Q: Which surface of the target does this binder cover? The target is a LysR family transcriptional regulator from Enterobacterales, possibly just one domain of it, and the binder is an 86-residue three-helix miniprotein.
Target sequence: MLKYGGCLDLWQQVFGISPARGFVMELKWFEDFLSVSHCYSFTRAASERNITQSALSRRIRQLEEWLGVVLFDRKTYPIRLTPEGEEFLHVAHATVFSMTRLRRSFRAKAHETDVTV
Starting binder sequence: SRLPLKLSALQSKYRQFTRMLKKSSKEERRKINAARKAVSAAIDRVAEADDEDDDDDDEEEEEEIERFIENALFKLIFLINLFKAA

A model of the two together, with the target as the first chain:
Amino acid sequence: MLKYGGCLDLWQQVFGISPARGFVMELKWFEDFLSVSHCYSFTRAASERNITQSALSRRIRQLEEWLGVVLFDRKTYPIRLTPEGEEFLHVAHATVFSMTRLRRSFRAKAHETDVTV
Amino acid sequence: SRLPLKLSALQSKYRQFTRMLKKSSKEERRKINAARKAVSAAIDRVAEADDEDDDDDDEEEEEEIERFIENALFKLIFLINLFKAA
């Protein structure tokens, strides 16, 4: 999935008319993924994210369904990234980093225009 | 309000995305034009959503619009990073 569609198909999946997947991709799902990937454990990642393990596992599954790929091999101990998960790791990390910086810049500039927080 | 800042950032990222796509084949350039129309329509919907001239409280609508723009930014940044990885 990360690779196969043309850019228009991916655009439509991300922005479009085809929320046939039933939900909208969310930044918090990327953050959850990053936590699991470096903890090698759904339980430890859930503690890091301050949610239950079942909630974290459900959100990761939602991300996998949205992407159309399996990101974690759950049959190993500790759990491991699949090849698709390794590819997504770089994209997720860059995306979360960029969004964090951008949100920070919005708050800094907002104070220049006399806004209440 | 922060709306102009966020809209400007969205437009900037949209231009970055289209520049990356323009290095692509002729077929993908046609797809870029379709995507540009979709983003422009979304921007127009955002601008129009605050016009119901009715409102007793524009603050809530502006916050919803800002959230929509941030979500669009997130999606666009994801696509940019995905294309860089390809």

A: It covers a mostly greasy surface built from several target helices. One part is the stretch from C7 to F15, where W11 and F15 offer large aromatic faces. Beside it lie M25, L27 and F30, and then a long helix presenting V91, A94, T95, S98, M99, L102 and F106. The binder's third helix does most of the work: F74, I77, F78 and L79 point into this surface, while E70 forms a salt bridge with the target's R103. Helix 1 touches F106 and W11, and helix 2 leans on L8 and W11. Everything here, structures and outcomes alike, is a model's prediction that no experiment has tested.

Q: Start with K31M/A35H/N81H. How does this change affinity for the target?

A: Probably raises it, by a clear but not dramatic step. Binder residues 31 and 35 sit on helix 2, and 81 is near the end of helix 3. K31 rests on the target's L8, whereas M31 reaches W11 and Q12. A35 touches W11; H35 lies against F15 instead. N81 contacts A94 and hydrogen-bonds to T95, while H81 contacts both and hydrogen-bonds to S98. One likely contribution is that methionine, uncharged and flexible, suits the greasy face of W11 better than lysine. The three changes come together, so none can claim the gain alone. All three are carried forward in the new parent sequence.

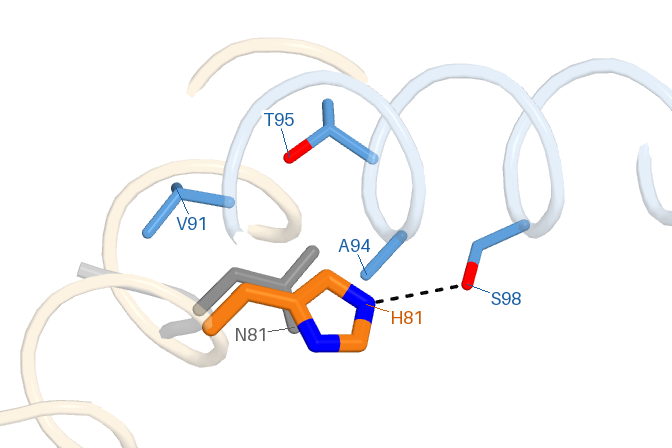
Close-up of N81H, with the old side chain in gray, the new one in orange and target residues V91, A94, T95 and S98 in blue. Only one of the repeated predictions is pictured each time, with dashes for its possible hydrogen bonds; the description keeps to bonds found in a majority of the models.

Q: On that parent sequence, take K23R/H35L/L73V. Rate it as positive, negative or null for affinity.

A: Negative, most likely, and strongly so. K23, in the loop between helices 1 and 2, makes only slight contact with W11. H35 lies against F15, and L73 on helix 3 covers L102 and F106. With the substitutions, the model can't place the binder reliably, so there are no new contacts to compare. Each swap looks modest on paper, and the old contacts don't explain so large a drop. Nor can the blame be assigned to one of the three. The parent sequence stays as it was.

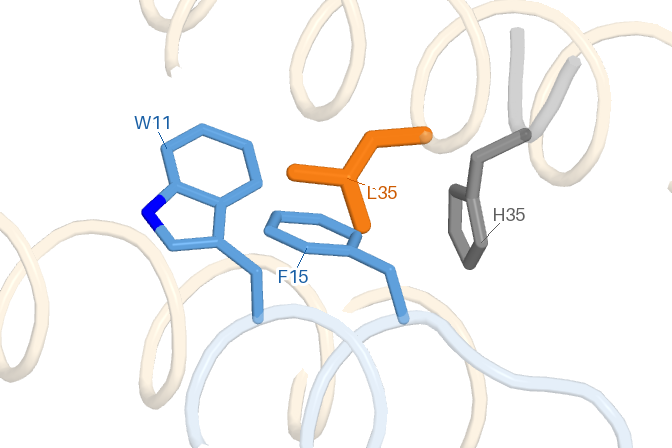
Close-up of H35L, with the variant laid onto the earlier design's pose and target residues W11 and F15 drawn.

Q: Next is K75R/L79V, both on helix 3. When comparing with the parent sequence, does this version improve binding to the target?

A: No, predicted binding declines, though not drastically. K75 lies against V14 and M25. R75 keeps both contacts and adds a hydrogen bond from its side chain to the backbone of V14. L79 touches L10, V14 and F15, but V79 keeps only the last two. The shorter valine side chain may simply fail to fill the space near L10, and the extra hydrogen bond doesn't make up the difference. The parent sequence is retained.

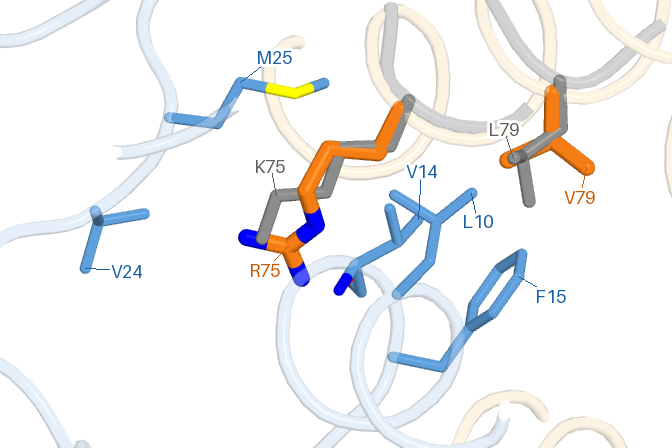
Close-up of K75R/L79V, with target residues L10, V14, F15, V24 and M25 drawn.

Q: What about F74R/A86V? Is it harmful or helpful?

A: Harmful, apparently, and by a wide margin in the predictions. F74 is on helix 3, enclosed by the target's M25, E26, L27, F30, T95 and M99. A86 is the binder's last residue and touches Y4. The modelled complex is no longer dependable after the change, so the new side chains have no contacts worth reading. A plausible reason is that arginine brings a positive charge into a largely greasy pocket that an aromatic ring had filled. A86V comes along with it, so its own effect is unknown. The parent sequence doesn't change.

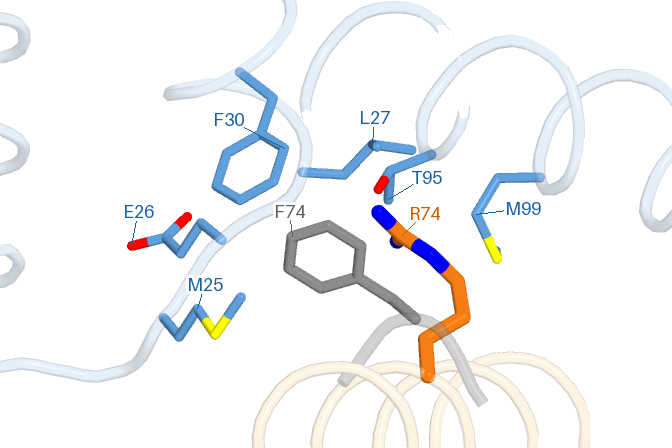
Close-up of F74R, with the variant laid onto the earlier design's pose and target residues M25, E26, L27, F30, T95 and M99 drawn.

Q: A9F/F78W makes two side chains larger. How does it change affinity for the target?

A: Probably lowers it, and by a lot. A9, on helix 1, sits against F106. F78, on helix 3, is buried among M25, F30, W66, F88 and V91. The prediction gives no trustworthy position for the altered binder, so the new contacts can't be described. Tryptophan is bulkier than phenylalanine and may be too large for the space at 78, but A9F also adds bulk and could share the blame. The parent sequence stands.

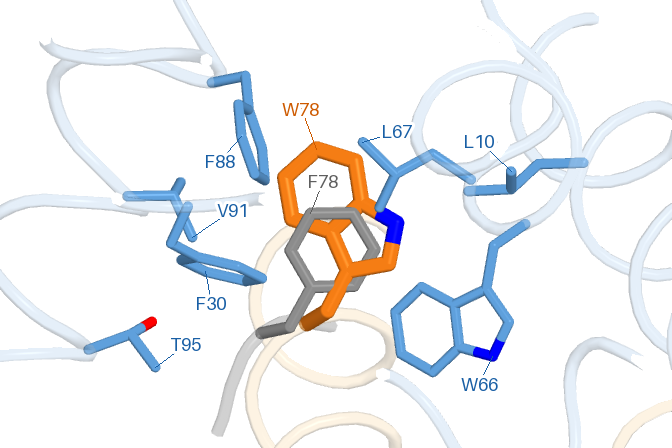
Close-up of F78W, with target residues L10, F30, W66, L67, F88, V91 and T95 drawn.

Q: Now L21Q/E70I/L73Y. Rate it as positive, negative or null for affinity.

A: Negative, most likely, with a large predicted loss. L21 is in the loop after helix 1 and covers W11 and F15. E70, early in helix 3, has only loose contact with M99 and F106, while L73 covers L102 and F106. The substituted complex has no reliable modelled arrangement. L21Q may cost something by setting a polar side chain against two aromatic residues, but the three changes aren't separated. The same parent sequence goes on.

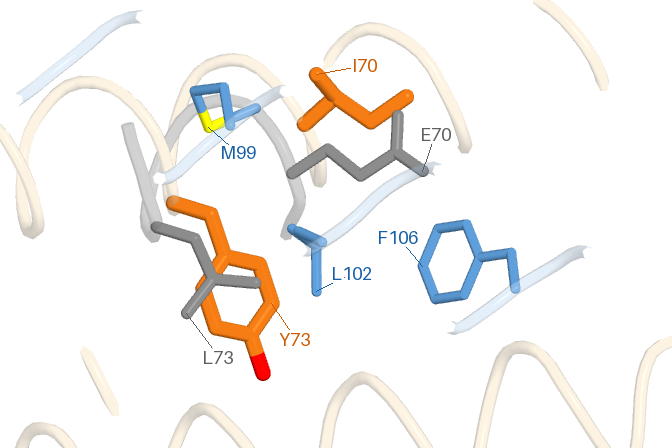
Close-up of L73Y/E70I, with target residues M99, L102 and F106 drawn.

Q: I65V/L82F follows, again on helix 3. When comparing with the parent sequence, does this version improve binding to the target?

A: Yes, predicted binding improves, by a plain margin. Residue 65 has no lasting contact with the target before or after. L82 touches V91, whereas F82 turns to L2 and L10, and neighboring F78 also picks up L10. The larger aromatic side chain probably covers more of this greasy patch. That makes L82F the easier change to connect with the gain, but I65V isn't tested apart from it. Both are carried forward, joining M31, H35 and H81 in the parent sequence.

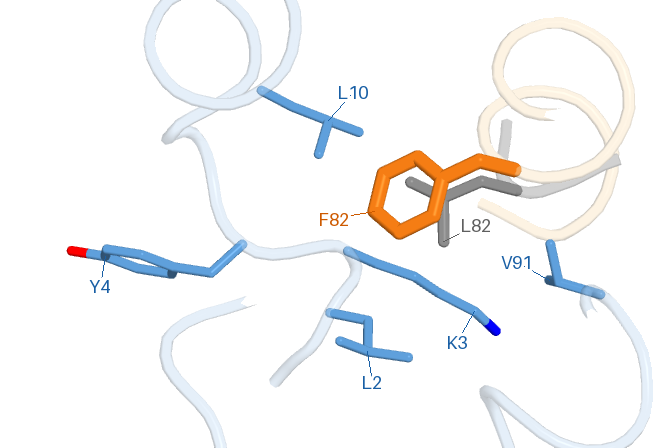
Close-up of L82F, with target residues L2, K3, Y4, L10 and V91 drawn.

Q: With that parent sequence, is K6A/F83Y harmful or helpful?

A: Harmful, apparently, to a moderate degree in the predictions. K6, on helix 1, has no steady contact with the target, while A6 settles against F106. F83, near the end of helix 3, covers C7 and W11, but Y83 holds neither. Helix 1 also rearranges: R2 and L5 gain F106, while L10 loses it and K13 loses L102. The missing contacts at 83 are a plausible cause, though K6A is not ruled out. The parent sequence is kept.

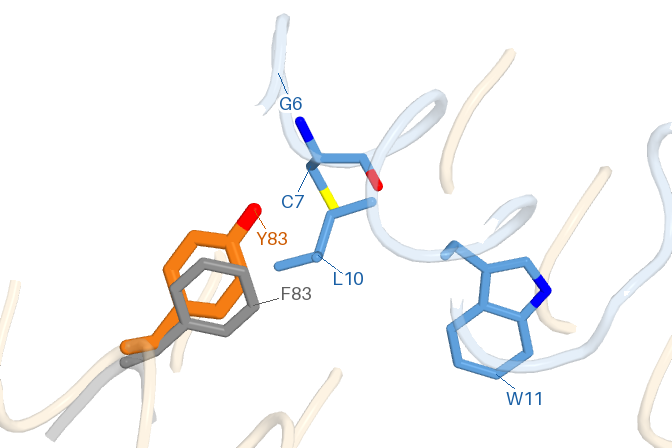
Close-up of F83Y alongside K6A, with target residues G6, C7, L10 and W11 drawn.

Q: The same tyrosine appears in K13Q/N71Q/F83Y. How does this combination change affinity for the target?

A: Probably lowers it, by a moderate amount. K13, on helix 1, touches L102, and Q13 loses that contact. N71, on helix 3, is barely in reach of M25, whereas the side chain of Q71 hydrogen-bonds to M25's backbone. Y83 keeps C7 but gives up W11. Elsewhere, L21 and K23 also let go of W11, while F17 gains it. The reduced cover over W11 may outweigh the new hydrogen bond, but no single substitution is shown to be responsible. The parent sequence remains in place.

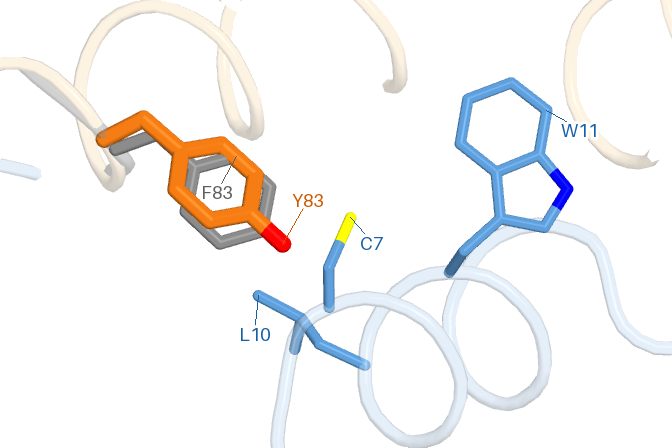
Close-up of F83Y alongside K13Q/N71Q, with target residues C7, L10 and W11 drawn.

Q: L21R/F83M puts methionine at 83 instead. Rate it as positive, negative or null for affinity.

A: Negative, most likely, and heavily so. L21 covers W11 from the loop, but R21 has no steady contact with the target. M83 keeps C7 and loses W11. K23 lets go of W11 too, and so does E28, which had hydrogen-bonded to it. Replacing a greasy side chain with a charged one beside W11 is a reasonable suspect, although F83M changes the same neighborhood. Neither substitution is kept.

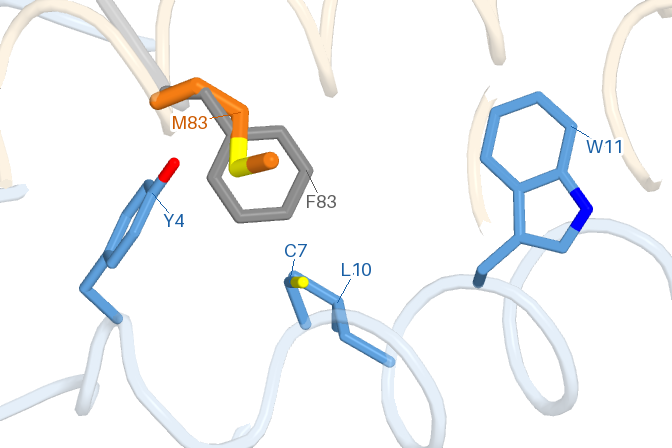
Close-up of F83M, with target residues Y4, C7, L10 and W11 drawn.

Q: Consider E28H/K75Q/F83Y. When comparing with the parent sequence, does this version improve binding to the target?

A: No, predicted binding declines by a plain margin. E28, on helix 2, both touches and hydrogen-bonds to W11, while H28 only touches it. K75 lies against V14, F15 and M25; Q75 keeps all three and adds a side-chain hydrogen bond to V14's backbone. Y83 gives up C7 but keeps W11 and hydrogen-bonds to it. E70 even regains its salt bridge with R103. With so much kept or added, the contacts don't really explain the decline. The parent sequence is unchanged.

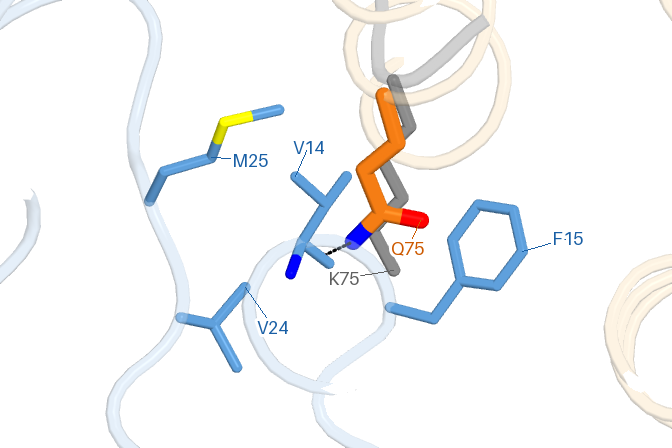
Close-up of K75Q, with target residues V14, F15, V24 and M25 drawn.

Q: And K13Q/D54L/F83Y: is it harmful or helpful?

A: Harmful, apparently, by a moderate predicted amount. Q13 again loses K13's contact with L102. Residue 54 lies in the loop between helices 2 and 3, away from the target in both versions. Y83 touches C7 and L10 but no longer W11, and L21 and K23 leave W11 as well. Weaker cover over that tryptophan could account for the decline, though the substitutions can't be told apart. The parent sequence carries on.

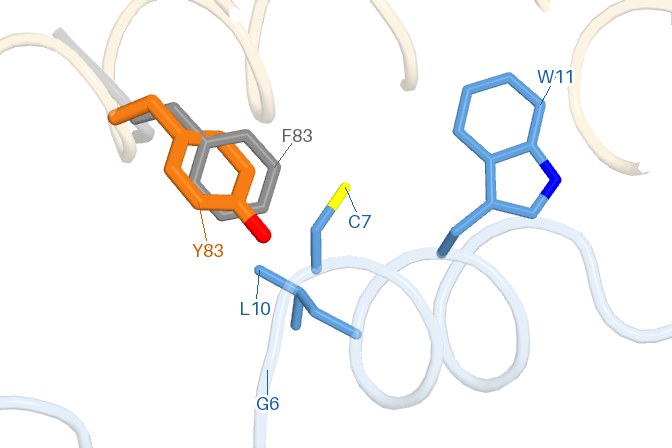
Close-up of F83Y alongside K13Q/D54L, with target residues G6, C7, L10 and W11 drawn.

Q: S25P/D51E changes only loop residues. How does it change affinity for the target?

A: Probably lowers it, and by a large amount. Neither position has steady contact with the target before or after, so any effect must be indirect. S25 is in the loop between helices 1 and 2, and D51 is in the one between helices 2 and 3. Around them, K23 loses W11, E28 loses its hydrogen bond to W11, and F83 loses C7. Proline is rigid and may disturb the first loop, whereas D51E keeps the same charge. Still, the two aren't tested separately. The parent sequence holds.

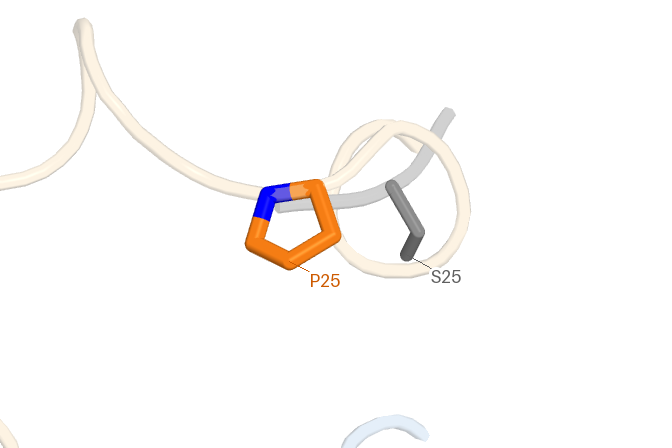
Close-up of S25P, with the old binder laid onto the new pose and no target residue close enough to be drawn.

Q: How would you rate K6E/I77F: positive, negative or null for affinity?

A: Negative, most likely, with a severe predicted loss. K6 has no steady contact with the target, while I77, on helix 3, fits against T95, S98 and M99. The model finds no dependable placement for the substituted binder, leaving no new contacts to interpret. Phenylalanine is larger than isoleucine and may crowd that spot, but K6E also reverses a charge, so the cause stays open. Neither enters the parent sequence.

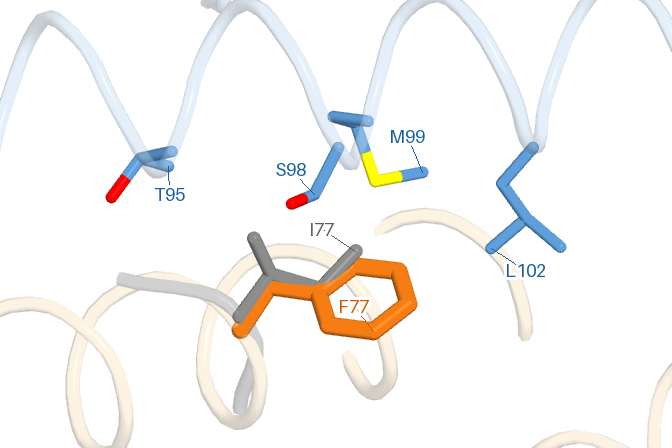
Close-up of I77F, with target residues T95, S98, M99 and L102 drawn.

Q: Then K6Q/E28D/L79F. When comparing with the parent sequence, does this version improve binding to the target?

A: No, predicted binding declines, moderately. Q6 gains contact with F106. E28 loses both its contact and its hydrogen bond with W11 on becoming D28, which is left with only a faint touch on L8. L79 covers L10, W11, V14 and F15; F79 exchanges V14 for C7. Aspartate's shorter side chain may not reach W11, which would fit the loss, but L79F could matter as well. The parent sequence persists.

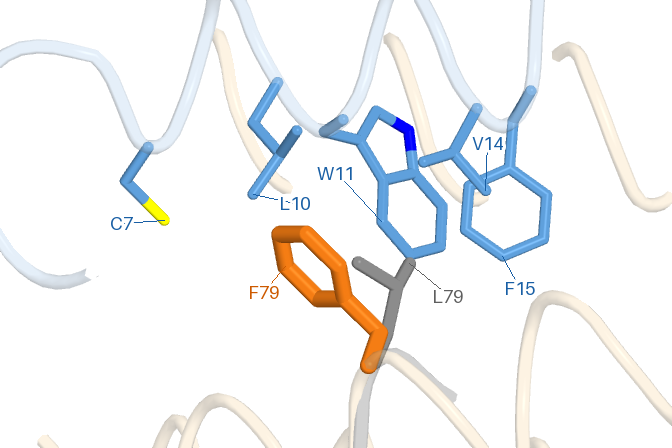
Close-up of L79F, with target residues C7, L10, W11, V14 and F15 drawn.

Q: What of L5A/E27R/F78V? Is it harmful or helpful?

A: Harmful, apparently, and very much so in the predictions. L5, on helix 1, is only loosely near A110 and H111, while A5 touches K109. E27, on helix 2, loses its contact with L8 when it becomes R27. F78 covers L10, V14, M25, F30, W66 and V91, but V78 keeps just M25 and F30. The whole binder shifts, and E70 gains a salt bridge with R103. The small valine probably leaves much of the pocket at 78 unfilled, although the other two changes may contribute. The parent sequence is left alone.

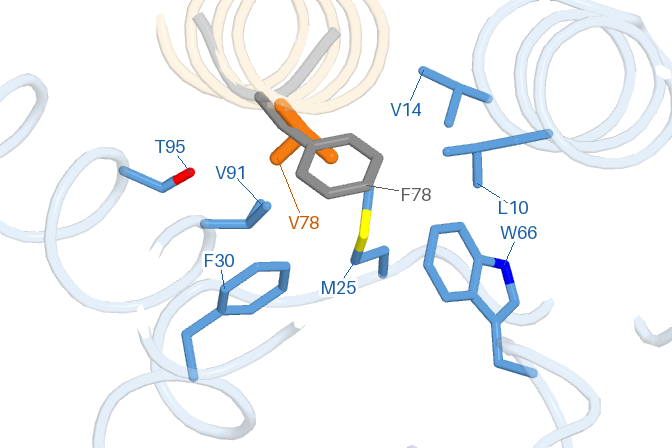
Close-up of F78V, with target residues L10, V14, M25, F30, W66, V91 and T95 drawn.

Q: Which sequence is the overall best, then?

A: It is the parent sequence carrying K31M/A35H/N81H and I65V/L82F, with a predicted affinity far better than the starting design's.
Best binder sequence: SRLPLKLSALQSKYRQFTRMLKKSSKEERRMINAHRKAVSAAIDRVAEADDEDDDDDDEEEEEEVERFIENALFKLIFLIHFFKAA

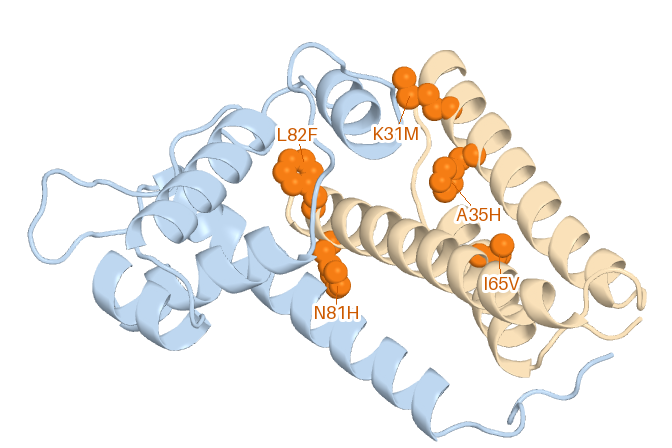
The whole complex, with the target in pale blue, the binder in pale orange and the side chains that differ from the start shown as orange spheres.

Q: What does this target want from a binder?

A: The predictions favor a third helix that presents well-sized greasy side chains. Phenylalanine suits 74 and 78: arginine at 74, and both tryptophan and valine at 78, come with large losses. Leucine at 73 and 79 and isoleucine at 77 also look worth keeping, since every replacement tried there accompanies a decline. At 82, phenylalanine looks better than leucine. At 83 it seems best left alone, because tyrosine and methionine each lose contact with C7, W11 or both.

Around W11 and F15, the predictions favor a greasy residue at 21, methionine at 31, histidine at 35 and glutamate at 28. Histidine at 81 suits the more polar spot around T95 and S98. What to avoid is charge in the greasy pockets, side chains too large or too small for the space, and proline at 25. An added hydrogen bond is no guarantee either: arginine and glutamine at 75 both gain one in designs that still decline. Nearly all these lessons come from substitutions made together, so they are leads to test one at a time.